Antibody Fv designs against diphthine synthase (DPH5)

The target is diphthine synthase (DPH5) from Nitrososphaerota, possibly a single domain of it: MHFTESDAINVLTKCLDKPSDNSSKIKNISVQMIEKYVPMVRKALEDIRPLYNDSKEFQEVFENAELYINDAENFLKQGKDETAVLSIGYADGLVDALRIAKGIDPKM

Starting Fv, heavy chain (HC) and light chain (LC), each numbered sequentially: VH: QVQLQQPGAELVKPGASVKLSCKASGYNITRHDMNWVKQRPGQGLEWIGNIRVPLLLLNYNEKFKRKATLTVDTSSSTAYMQLSSLTSDDSAVYYCVRLRFTEYTEDYWGQGTLVTVSA VL: DIVMTQAAPSVSVTPGESVSISCRSSKSLVISSGTIYLYWFLQRPGQSPQLLIYRVSNRYSGVPDRFSGSGSGTAFTLRISRVEAEDVGVYYCLQISYYPYTFGAGTKLELK

Predicted complex (target, then binder):
Amino acid sequence: MHFTESDAINVLTKCLDKPSDNSSKIKNISVQMIEKYVPMVRKALEDIRPLYNDSKEFQEVFENAELYINDAENFLKQGKDETAVLSIGYADGLVDALRIAKGIDPKM
Amino acid sequence: QVQLQQPGAELVKPGASVKLSCKASGYNITRHDMNWVKQRPGQGLEWIGNIRVPLLLLNYNEKFKRKATLTVDTSSSTAYMQLSSLTSDDSAVYYCVRLRFTEYTEDYWGQGTLVTVSA
Amino acid sequence: DIVMTQAAPSVSVTPGESVSISCRSSKSLVISSGTIYLYWFLQRPGQSPQLLIYRVSNRYSGVPDRFSGSGSGTAFTLRISRVEAEDVGVYYCLQISYYPYTFGAGTKLELK
């Protein structure tokens, strides 16, 4: 199972229970997701990097993942919570693809 | 060879809008951010905003959020910045810029478009 | 917004001597990974800016080794040794660690 744009939206939808407080709970869930996933995705990216050190074409993928990880934190500071979740979900997908290409299980 | 081609000058009237173009050649415009920078005559540099690729996410300096609109036409490999409600304060050189993030991205600046707002 | 301060609007230097140009940020530029996206550009008269140093201390391709960058957190320095006539222009620092990206006001280098 890969973290994708659809997965990010689906997680937000599942966490949006209809009962009472709406915008405060939505914002809290997005913050919790970003605070959880940013360090996880960054660590996963750094852990896989040595397996790709000599490949120039994959270095652009690492650069792209780093940019979106950094963006997730910046978008969260700007109050752009959905964009922050989208950004980290994209980066997570890149890391999962890099792990799969080396035979590493995405959910280990 | 990478090039960012901008028209040299635009003469516009106060209150009008102008759409500045930046044609990218020698690389895939959907793989690298496009930034826009303002420089008034004899003044420093100001970052206006960028488009983060490939998701085409927009980021603006708040100072320019109601002034500038950034877009990209991938089929023509051209980035655009529209400036609205022009005043004399908008008279400046406007650069499109591909900034180096790591050693795998080269830094390129367009030659700039001089926008002159005059009655 | 992070304010980038270049305290000296200009510096004058005798050719062959060394000069340092400083840049300070109003907040730490260290991102959560520990990286600092602090850049130095030179704009020669009538030209577009050109990159000299990226990520604090890395020289861009083709930049002579007499240019060096250093710094940490909030305080950064561009050092130019053996200044030559081609080094005349305005030097800008730029941070891209956090949105919005912000430039310093520039430091003009002149020869005595």
């Amino acid at each position: 199972m890969h973290f994708t744009e659809s997965d990010a939206i689906n997680v937000l939808t599942k966490c949006l229970d209809k009962p009472s407080d709406n915008s405060s709970k939505i914002k809290n869930i997005s913050v919790q997701m970003i605070e959880k996933y940013v360090p996880m995705v960054r660590k996963a990216l750094e852990d896989i990097r040595p397996l790709y050190n000599d490949s120039k074409e994959f270095q652009e993928v690492f650069e792209n993942a780093e940019l979106y990880i950094n963006d997730a934190e910046n978008f969260l500071k700007q109050g752009k919570d959905e964009t922050a979740v989208l950004s980290i979900g994209y980066a997570d997908g890149l890391v999962d693809a890099l792990r799969i290409a080396k035979g590493i299980d995405p959910k280990m | 060879q990478v090039q960012l081609q901008q028209p040299g000058a635009e003469l516009v009237k106060p209150g009008a809008s102008v759409k500045l173009s930046c044609k990218a050649s020698g690389y895939n415009i959907t793989r690298h951010d496009m930034n826009w920078v303002k420089q008034r005559p004899g003044q420093g540099l100001e970052w206006i905003g960028n488009i983060r690729v490939p998701l085409l996410l927009l980021n603006y300096n708040e100072k320019f959020k109601r002034k500038a609109t950034l877009t990209v036409d991938t089929s023509s490999s051209t980035a655009y910045m529209q400036l609205s409600s022009l005043t004399s304060d908008d008279s400046a050189v406007y650069y499109c810029v591909r900034l180096r993030f790591t050693e795998y991205t080269e830094d390129y600046w367009g030659q700039g478009t001089l926008v002159t707002v005059s009655a | 917004d992070i304010v980038m301060t270049q305290a000296a609007p200009s510096v004058s230097v005798t050719p062959g001597e060394s000069v340092s140009i400083s840049c300070r940020s109003s907040k730490s530029l260290v991102i959560s990974s520990g990286t600092i996206y602090l850049y130095w550009f030179l704009q020669r008269p009538g030209q577009s800016p050109q990159l000299l140093i990226y990520r604090v201390s890395n020289r861009y391709s083709g930049v002579p080794d007499r240019f060096s960058g250093s710094g940490s957190g909030t305080a950064f320095t561009l050092r130019i040794s053996r200044v030559e006539a081609e080094d005349v222009g305005v030097y800008y620092c730029l941070q891209i660690s956090y949105y919005p990206y912000t430039f310093g006001a520039g430091t003009k280098l002149e020869l005595k």

All structures and binding effects described here are computed predictions, not measurements.

HC Arg52Tyr, in CDR-H2, gives a poorer predicted binder than the starting design, which serves as the parent. The arginine lies against target Leu67 and Tyr68 and forms a salt bridge with Asp71. With tyrosine, the Fv cannot be placed reliably on the target. Losing the charge pair is a likely cause, since a neutral ring cannot replace it.

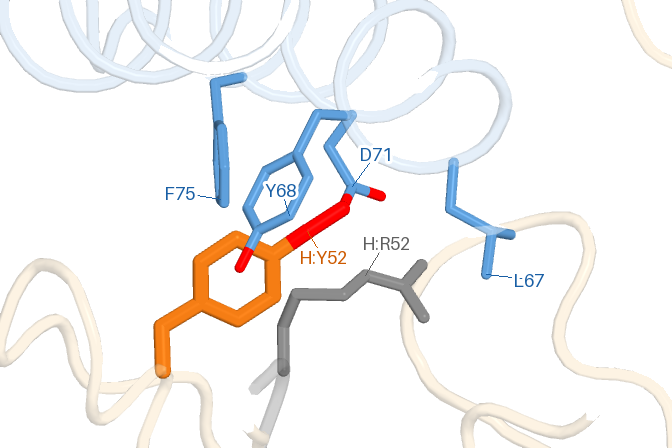
HC Arg52Tyr beside target Leu67, Tyr68, Asp71 and Phe75, with the old side chain gray, the new one orange and target residues blue. The close-ups each come from a single predicted structure, whose polar contacts are dashed; the text counts only contacts that most of the models share.

HC Leu55Val in CDR-H2 and LC Ser33Asp in CDR-L1 together are predicted to impair binding. In the parent, HC Leu55 rests on target Tyr68, Leu86 and Tyr90, with a backbone hydrogen bond to Tyr68, while LC Ser33 touches target Arg42. The variant has no dependable binding geometry. Valine may be too short for this hydrophobic patch, but either replacement could be responsible.

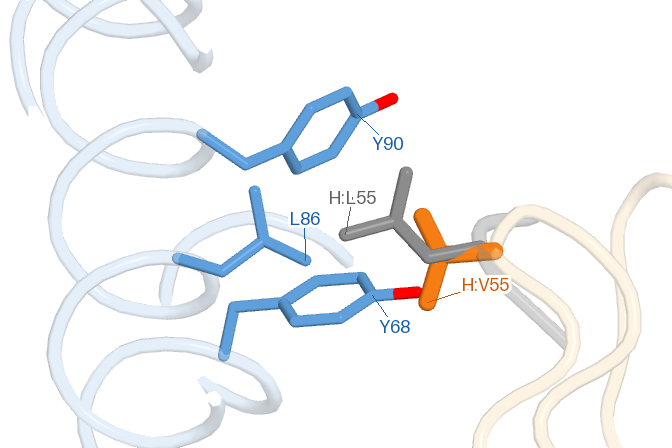
HC Leu55Val, laid onto the parent's pose, with target Tyr68, Leu86 and Tyr90.

HC Leu57Ile, in CDR-H2, leaves predicted binding about the same. Both isomers pack against target Phe75 and Thr83, so the site appears to tolerate a shift in branching. A backbone hydrogen bond between HC Val53 and target Tyr68 disappears at no evident cost. The parent is kept.

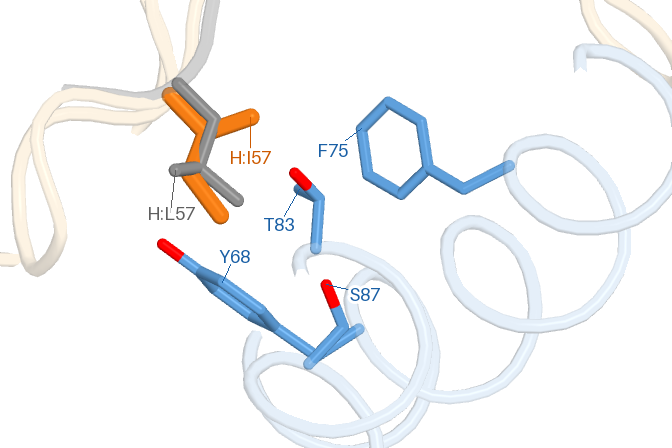
HC Leu57Ile with target Tyr68, Phe75, Thr83 and Ser87.

With LC Ile31Val, in CDR-L1, the modelled interface is essentially unchanged. Either side chain only grazes target Asn70, so the missing methyl group probably contributed little. HC Phe101 gains a backbone hydrogen bond to target Glu63, but the replacement is not carried forward.

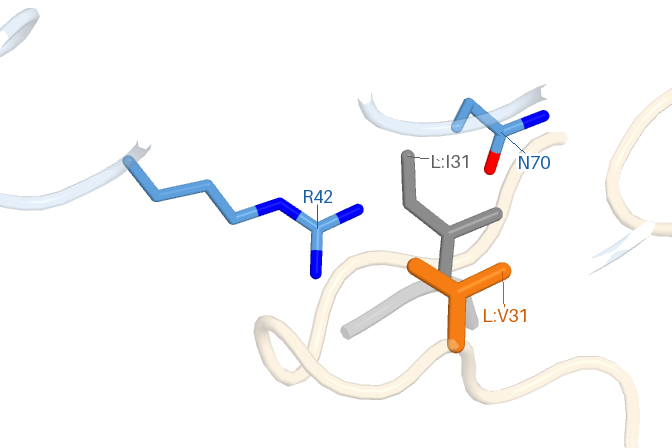
LC Ile31Val with target Arg42 and Asn70.

LC Tyr37Lys, also in CDR-L1, is predicted to impair binding. The tyrosine makes only marginal contact with target Glu66 and Asn70, yet the lysine variant has no trustworthy placement. Those light contacts do not explain the loss, and a positive charge near the glutamate brings no apparent benefit.

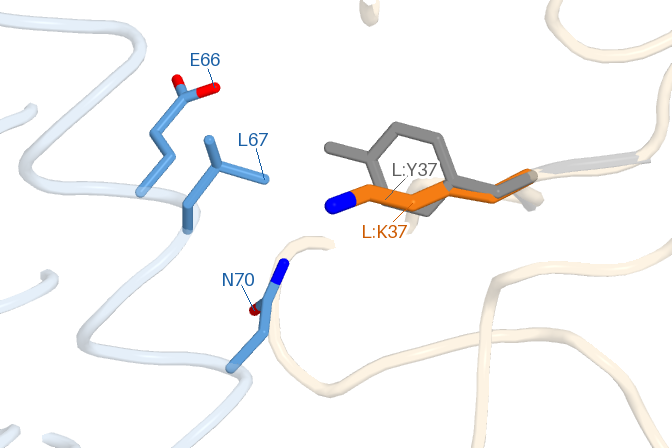
LC Tyr37Lys, laid onto the parent's pose, with target Glu66, Leu67 and Asn70.

Combining HC Thr102Tyr in CDR-H3 with LC Ile31Asn makes little predicted difference. The threonine hydrogen-bonds to target Glu63 and packs against it; the tyrosine holds Glu63 through a backbone hydrogen bond and extends the packing to Glu66. LC Asn31 brushes target Arg42 as well as Asn70, while HC Leu55 loses touch with target Leu86. Gains and losses may cancel, and the parent stays.

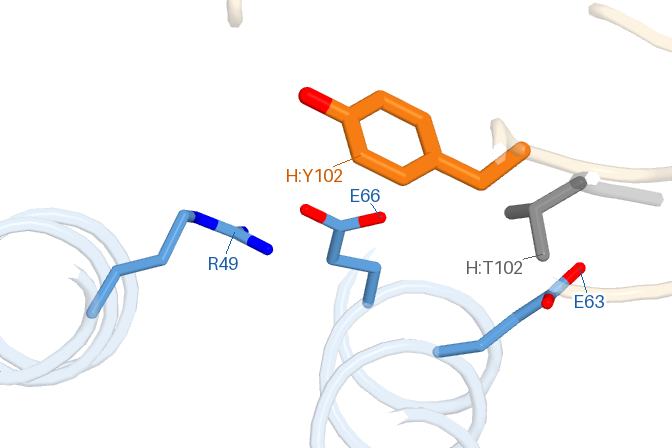
HC Thr102Tyr with target Arg49, Glu63 and Glu66.

The modelled interface deteriorates with HC Arg52Glu, which leaves no credible docking arrangement. The replacement puts a negative charge where arginine paired with target Asp71, so repulsion is plausible. Since tyrosine also fares poorly, the shared problem is probably the loss of a long, positively charged side chain.

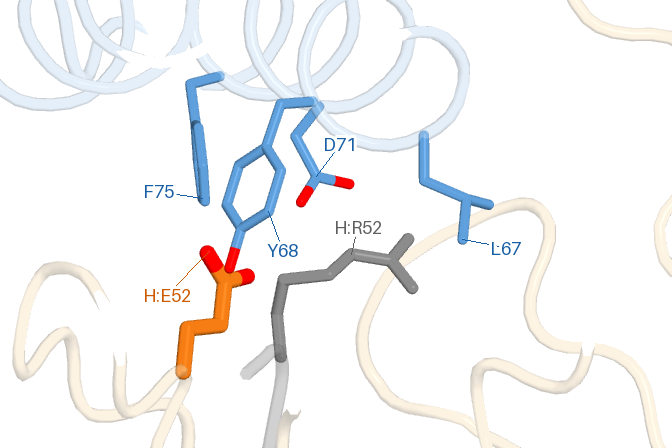
HC Arg52Glu with target Leu67, Tyr68, Asp71 and Phe75.

HC Leu55Ile plus LC Ser32Glu, in CDR-L1, is predicted to bind about as well as the parent. Isoleucine preserves the packing on target Tyr68, Leu86 and Tyr90, although the backbone hydrogen bonds from HC positions 53 and 55 to Tyr68 are lost. LC Ser32 hydrogen-bonds to target Arg42 and Glu73, whereas glutamate merely lies against Glu73. Retaining the hydrophobic contacts may be what keeps the pair tolerable. Neither replacement is adopted.

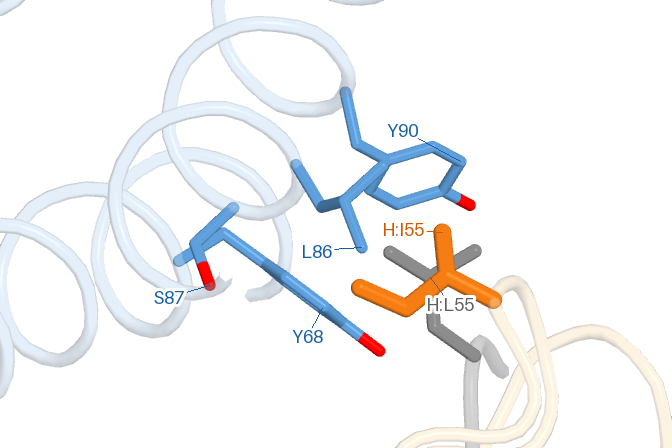
HC Leu55Ile with target Tyr68, Leu86, Ser87 and Tyr90.

HC Pro54Ile in CDR-H2, paired with LC Tyr37Asn, has no clear effect on predicted binding. Isoleucine covers target Tyr68 and Tyr90 as proline does, though HC Val53 loses its backbone hydrogen bond to Tyr68. LC Asn37 gives up the tyrosine's faint contacts. The ring at LC position 37 is thus dispensable in this combination, suggesting that the earlier trouble came from lysine itself. The parent remains in place.

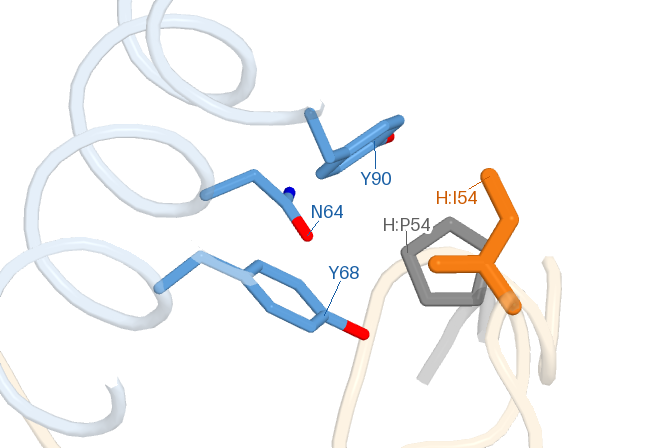
HC Pro54Ile with target Asn64, Tyr68 and Tyr90.

HC Leu55Tyr is a poorer predicted binder. Where leucine fits against target Tyr68, Leu86 and Tyr90, tyrosine leaves the complex without a well-defined arrangement. Its rigid, hydroxyl-bearing ring may be too large here. Taken with the valine and isoleucine designs, this points to a preference for an aliphatic side chain of leucine's size.

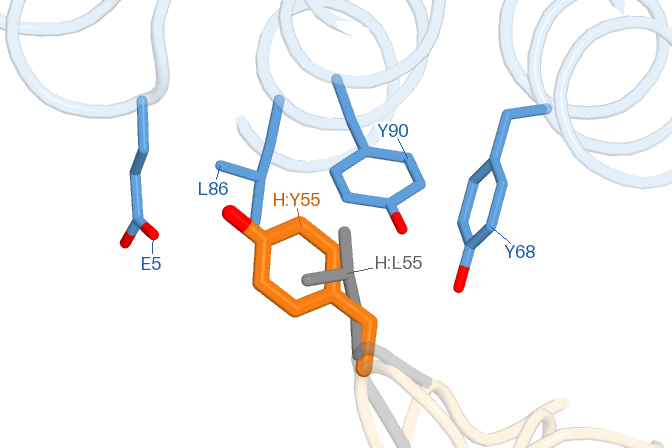
HC Leu55Tyr, laid onto the parent's pose, with target Glu5, Tyr68, Leu86 and Tyr90.

HC Arg100Pro, in CDR-H3, is a better predicted binder and becomes the parent. Neither residue makes lasting contact with the target, so contacts do not account for the gain. Proline restricts the backbone and might hold the loop in a shape that suits its neighbors, which face target Glu63.

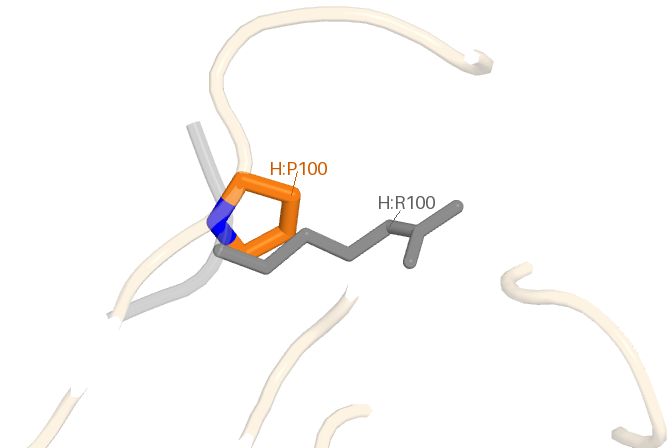
HC Arg100Pro, with no target residue close enough to be drawn.

HC Phe101Ile in CDR-H3 and LC Tyr98Phe in CDR-L3 together are predicted to improve binding, and both enter the parent. Phenylalanine at HC position 101 packs on target Glu63 and Leu67; isoleucine keeps these and adds Glu66. LC position 98 skims target Asn74 and Lys77 with or without its hydroxyl, and LC Tyr37 gains a hydrogen bond to target Glu66. The smaller, branched side chain may let the loops settle against the helix, but the two replacements cannot be credited separately.

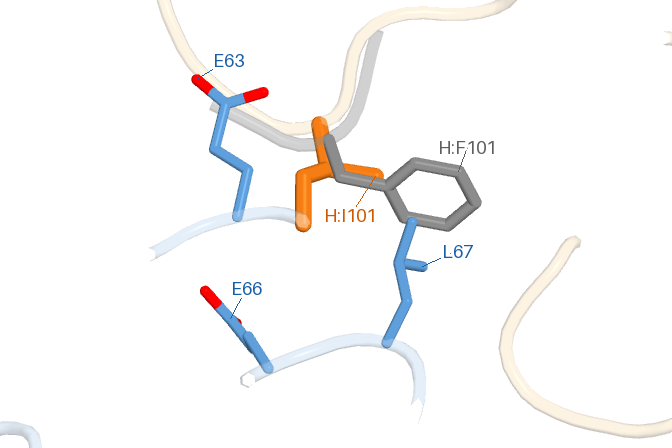
HC Phe101Ile with target Glu63, Glu66 and Leu67.

With LC Ser32Leu, the modelled interface deteriorates. Serine hydrogen-bonds to target Arg42 and Glu73, while leucine keeps only packing and a backbone hydrogen bond at Glu73. New contacts from HC Arg31, His32 and Ile101 to target Asn64 or Glu63 do not compensate. Glutamate was tolerated in an earlier pair without the serine's bonds, so the problem may be a nonpolar group beside charged residues.

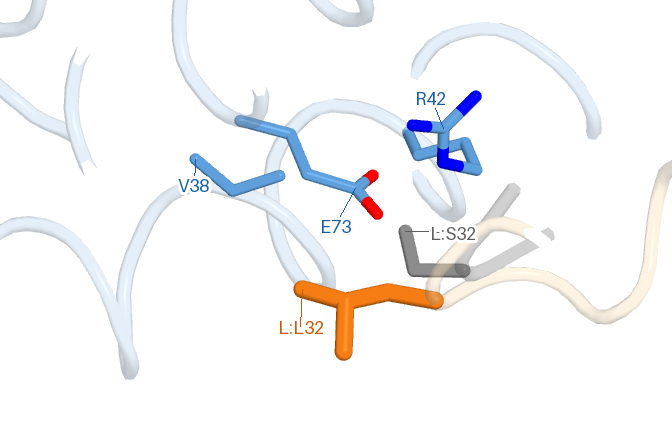
LC Ser32Leu with target Val38, Arg42 and Glu73.

Predicted binding holds steady with HC Thr102Ser. Serine retains the hydrogen bond to target Glu63 and also packs against it, so the threonine's methyl group seems unnecessary. The parent keeps threonine.

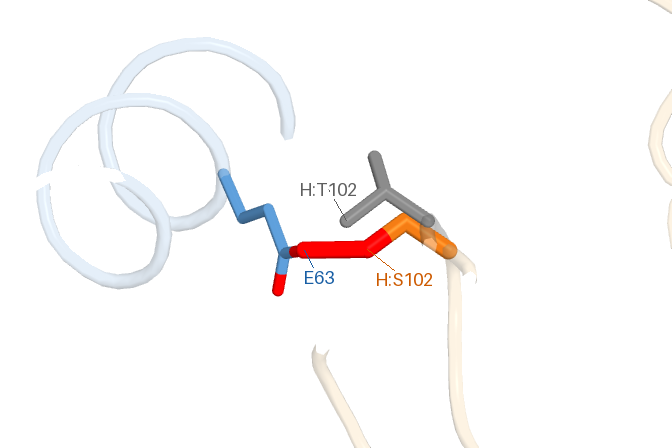
HC Thr102Ser with target Glu63.

LC Ile31Thr gives a poorer predicted binder. Isoleucine lightly touches target Arg42 and Asn70 in this parent, and threonine has no persistent contact. Elsewhere, HC Ile101 gains a backbone hydrogen bond to target Glu63 and LC Tyr37 packs on target Asn70. The contacts offer no clear explanation, especially as valine and, in a pair, polar asparagine were tolerated in the starting design.

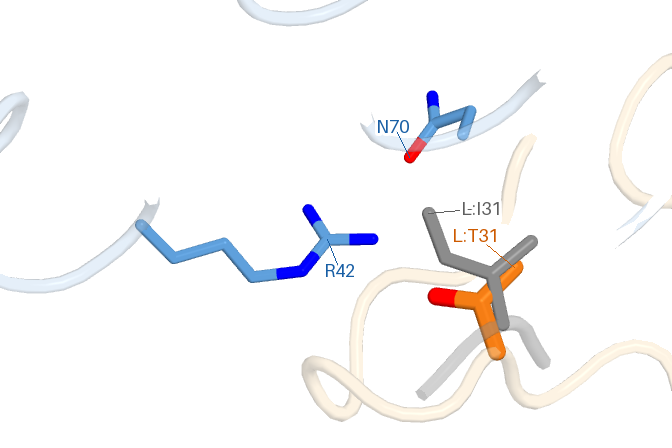
LC Ile31Thr with target Arg42 and Asn70.

The modelled interface improves with HC Asn59Ser, in CDR-H2, and this design becomes the parent. Asparagine packs on target Phe75, whereas serine only just reaches Phe75 and Gln78. LC Tyr99 now packs on Phe75, which suggests that the shorter side chain makes room for an aromatic partner better suited to that ring.

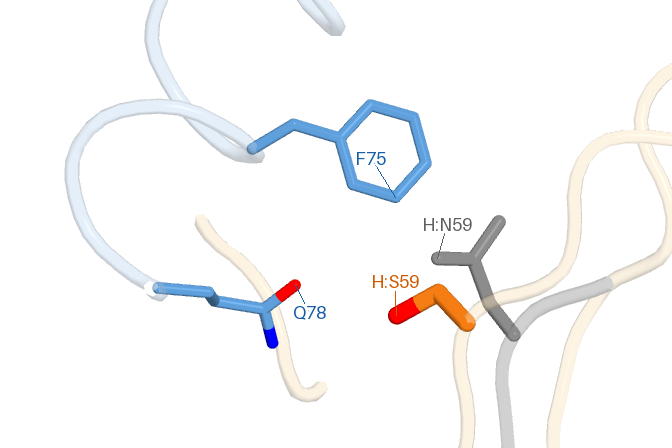
HC Asn59Ser with target Phe75 and Gln78.

LC Tyr99Trp, in CDR-L3, is neither a better nor a poorer predicted binder. Both rings pack on target Asp71, Asn74, Phe75 and Gln78, and both residues make a backbone hydrogen bond to Asn74. Tryptophan lacks the tyrosine's hydrogen bond to Asp71, and LC Ser97 loses its backbone bond to target Asn74. The larger ring may offset these losses, but tyrosine is retained.

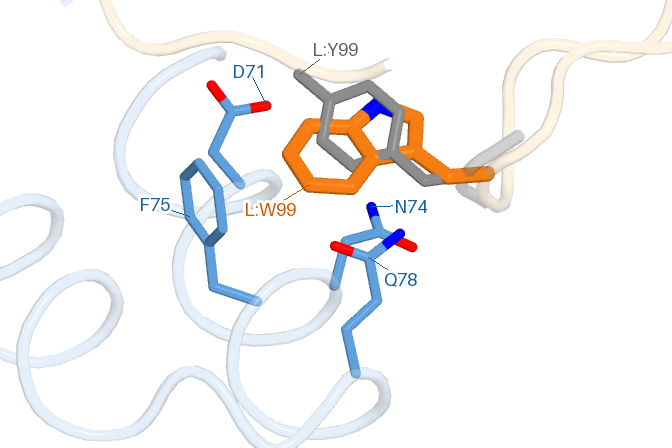
LC Tyr99Trp with target Asp71, Asn74, Phe75 and Gln78.

The best design carries HC Asn59Ser, Arg100Pro and Phe101Ile with LC Tyr98Phe. It is a far better predicted binder than the start, and its interface is modelled with confidence: VH: QVQLQQPGAELVKPGASVKLSCKASGYNITRHDMNWVKQRPGQGLEWIGNIRVPLLLLSYNEKFKRKATLTVDTSSSTAYMQLSSLTSDDSAVYYCVRLPITEYTEDYWGQGTLVTVSA VL: DIVMTQAAPSVSVTPGESVSISCRSSKSLVISSGTIYLYWFLQRPGQSPQLLIYRVSNRYSGVPDRFSGSGSGTAFTLRISRVEAEDVGVYYCLQISFYPYTFGAGTKLELK

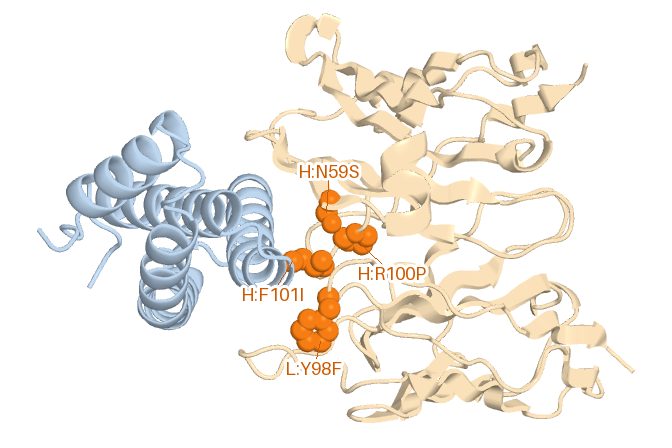
The whole final complex, with the target pale blue, the Fv pale orange and side chains that differ from the start as orange spheres.

The predictions favor a binder that follows the target's helical face from Gln59 to Gln78 and covers the adjoining hydrophobic surface. In CDR-H2, they favor arginine at HC position 52, paired with target Asp71, and medium-sized nonpolar side chains at HC positions 54, 55 and 57, over target Tyr68, Phe75, Thr83 and Tyr90. A small residue at HC position 59 appears to leave room for an aromatic at LC position 99, where tyrosine and tryptophan do about equally well.

In CDR-H3, the favored arrangement has proline at HC position 100, isoleucine at 101 (tested only alongside LC Phe98), and hydrogen bonds to target Glu63 from HC Thr105 and from threonine or serine at 102. On the light chain, Ser32 suits target Arg42 and Glu73, and Tyr37 hydrogen-bonds to target Glu66 and Asn70 in the final model.

The predictions argue against tyrosine or glutamate at HC position 52, tyrosine at HC 55, threonine at LC 31, leucine at LC 32 and lysine at LC 37. They also disfavor HC Val55 combined with LC Asp33.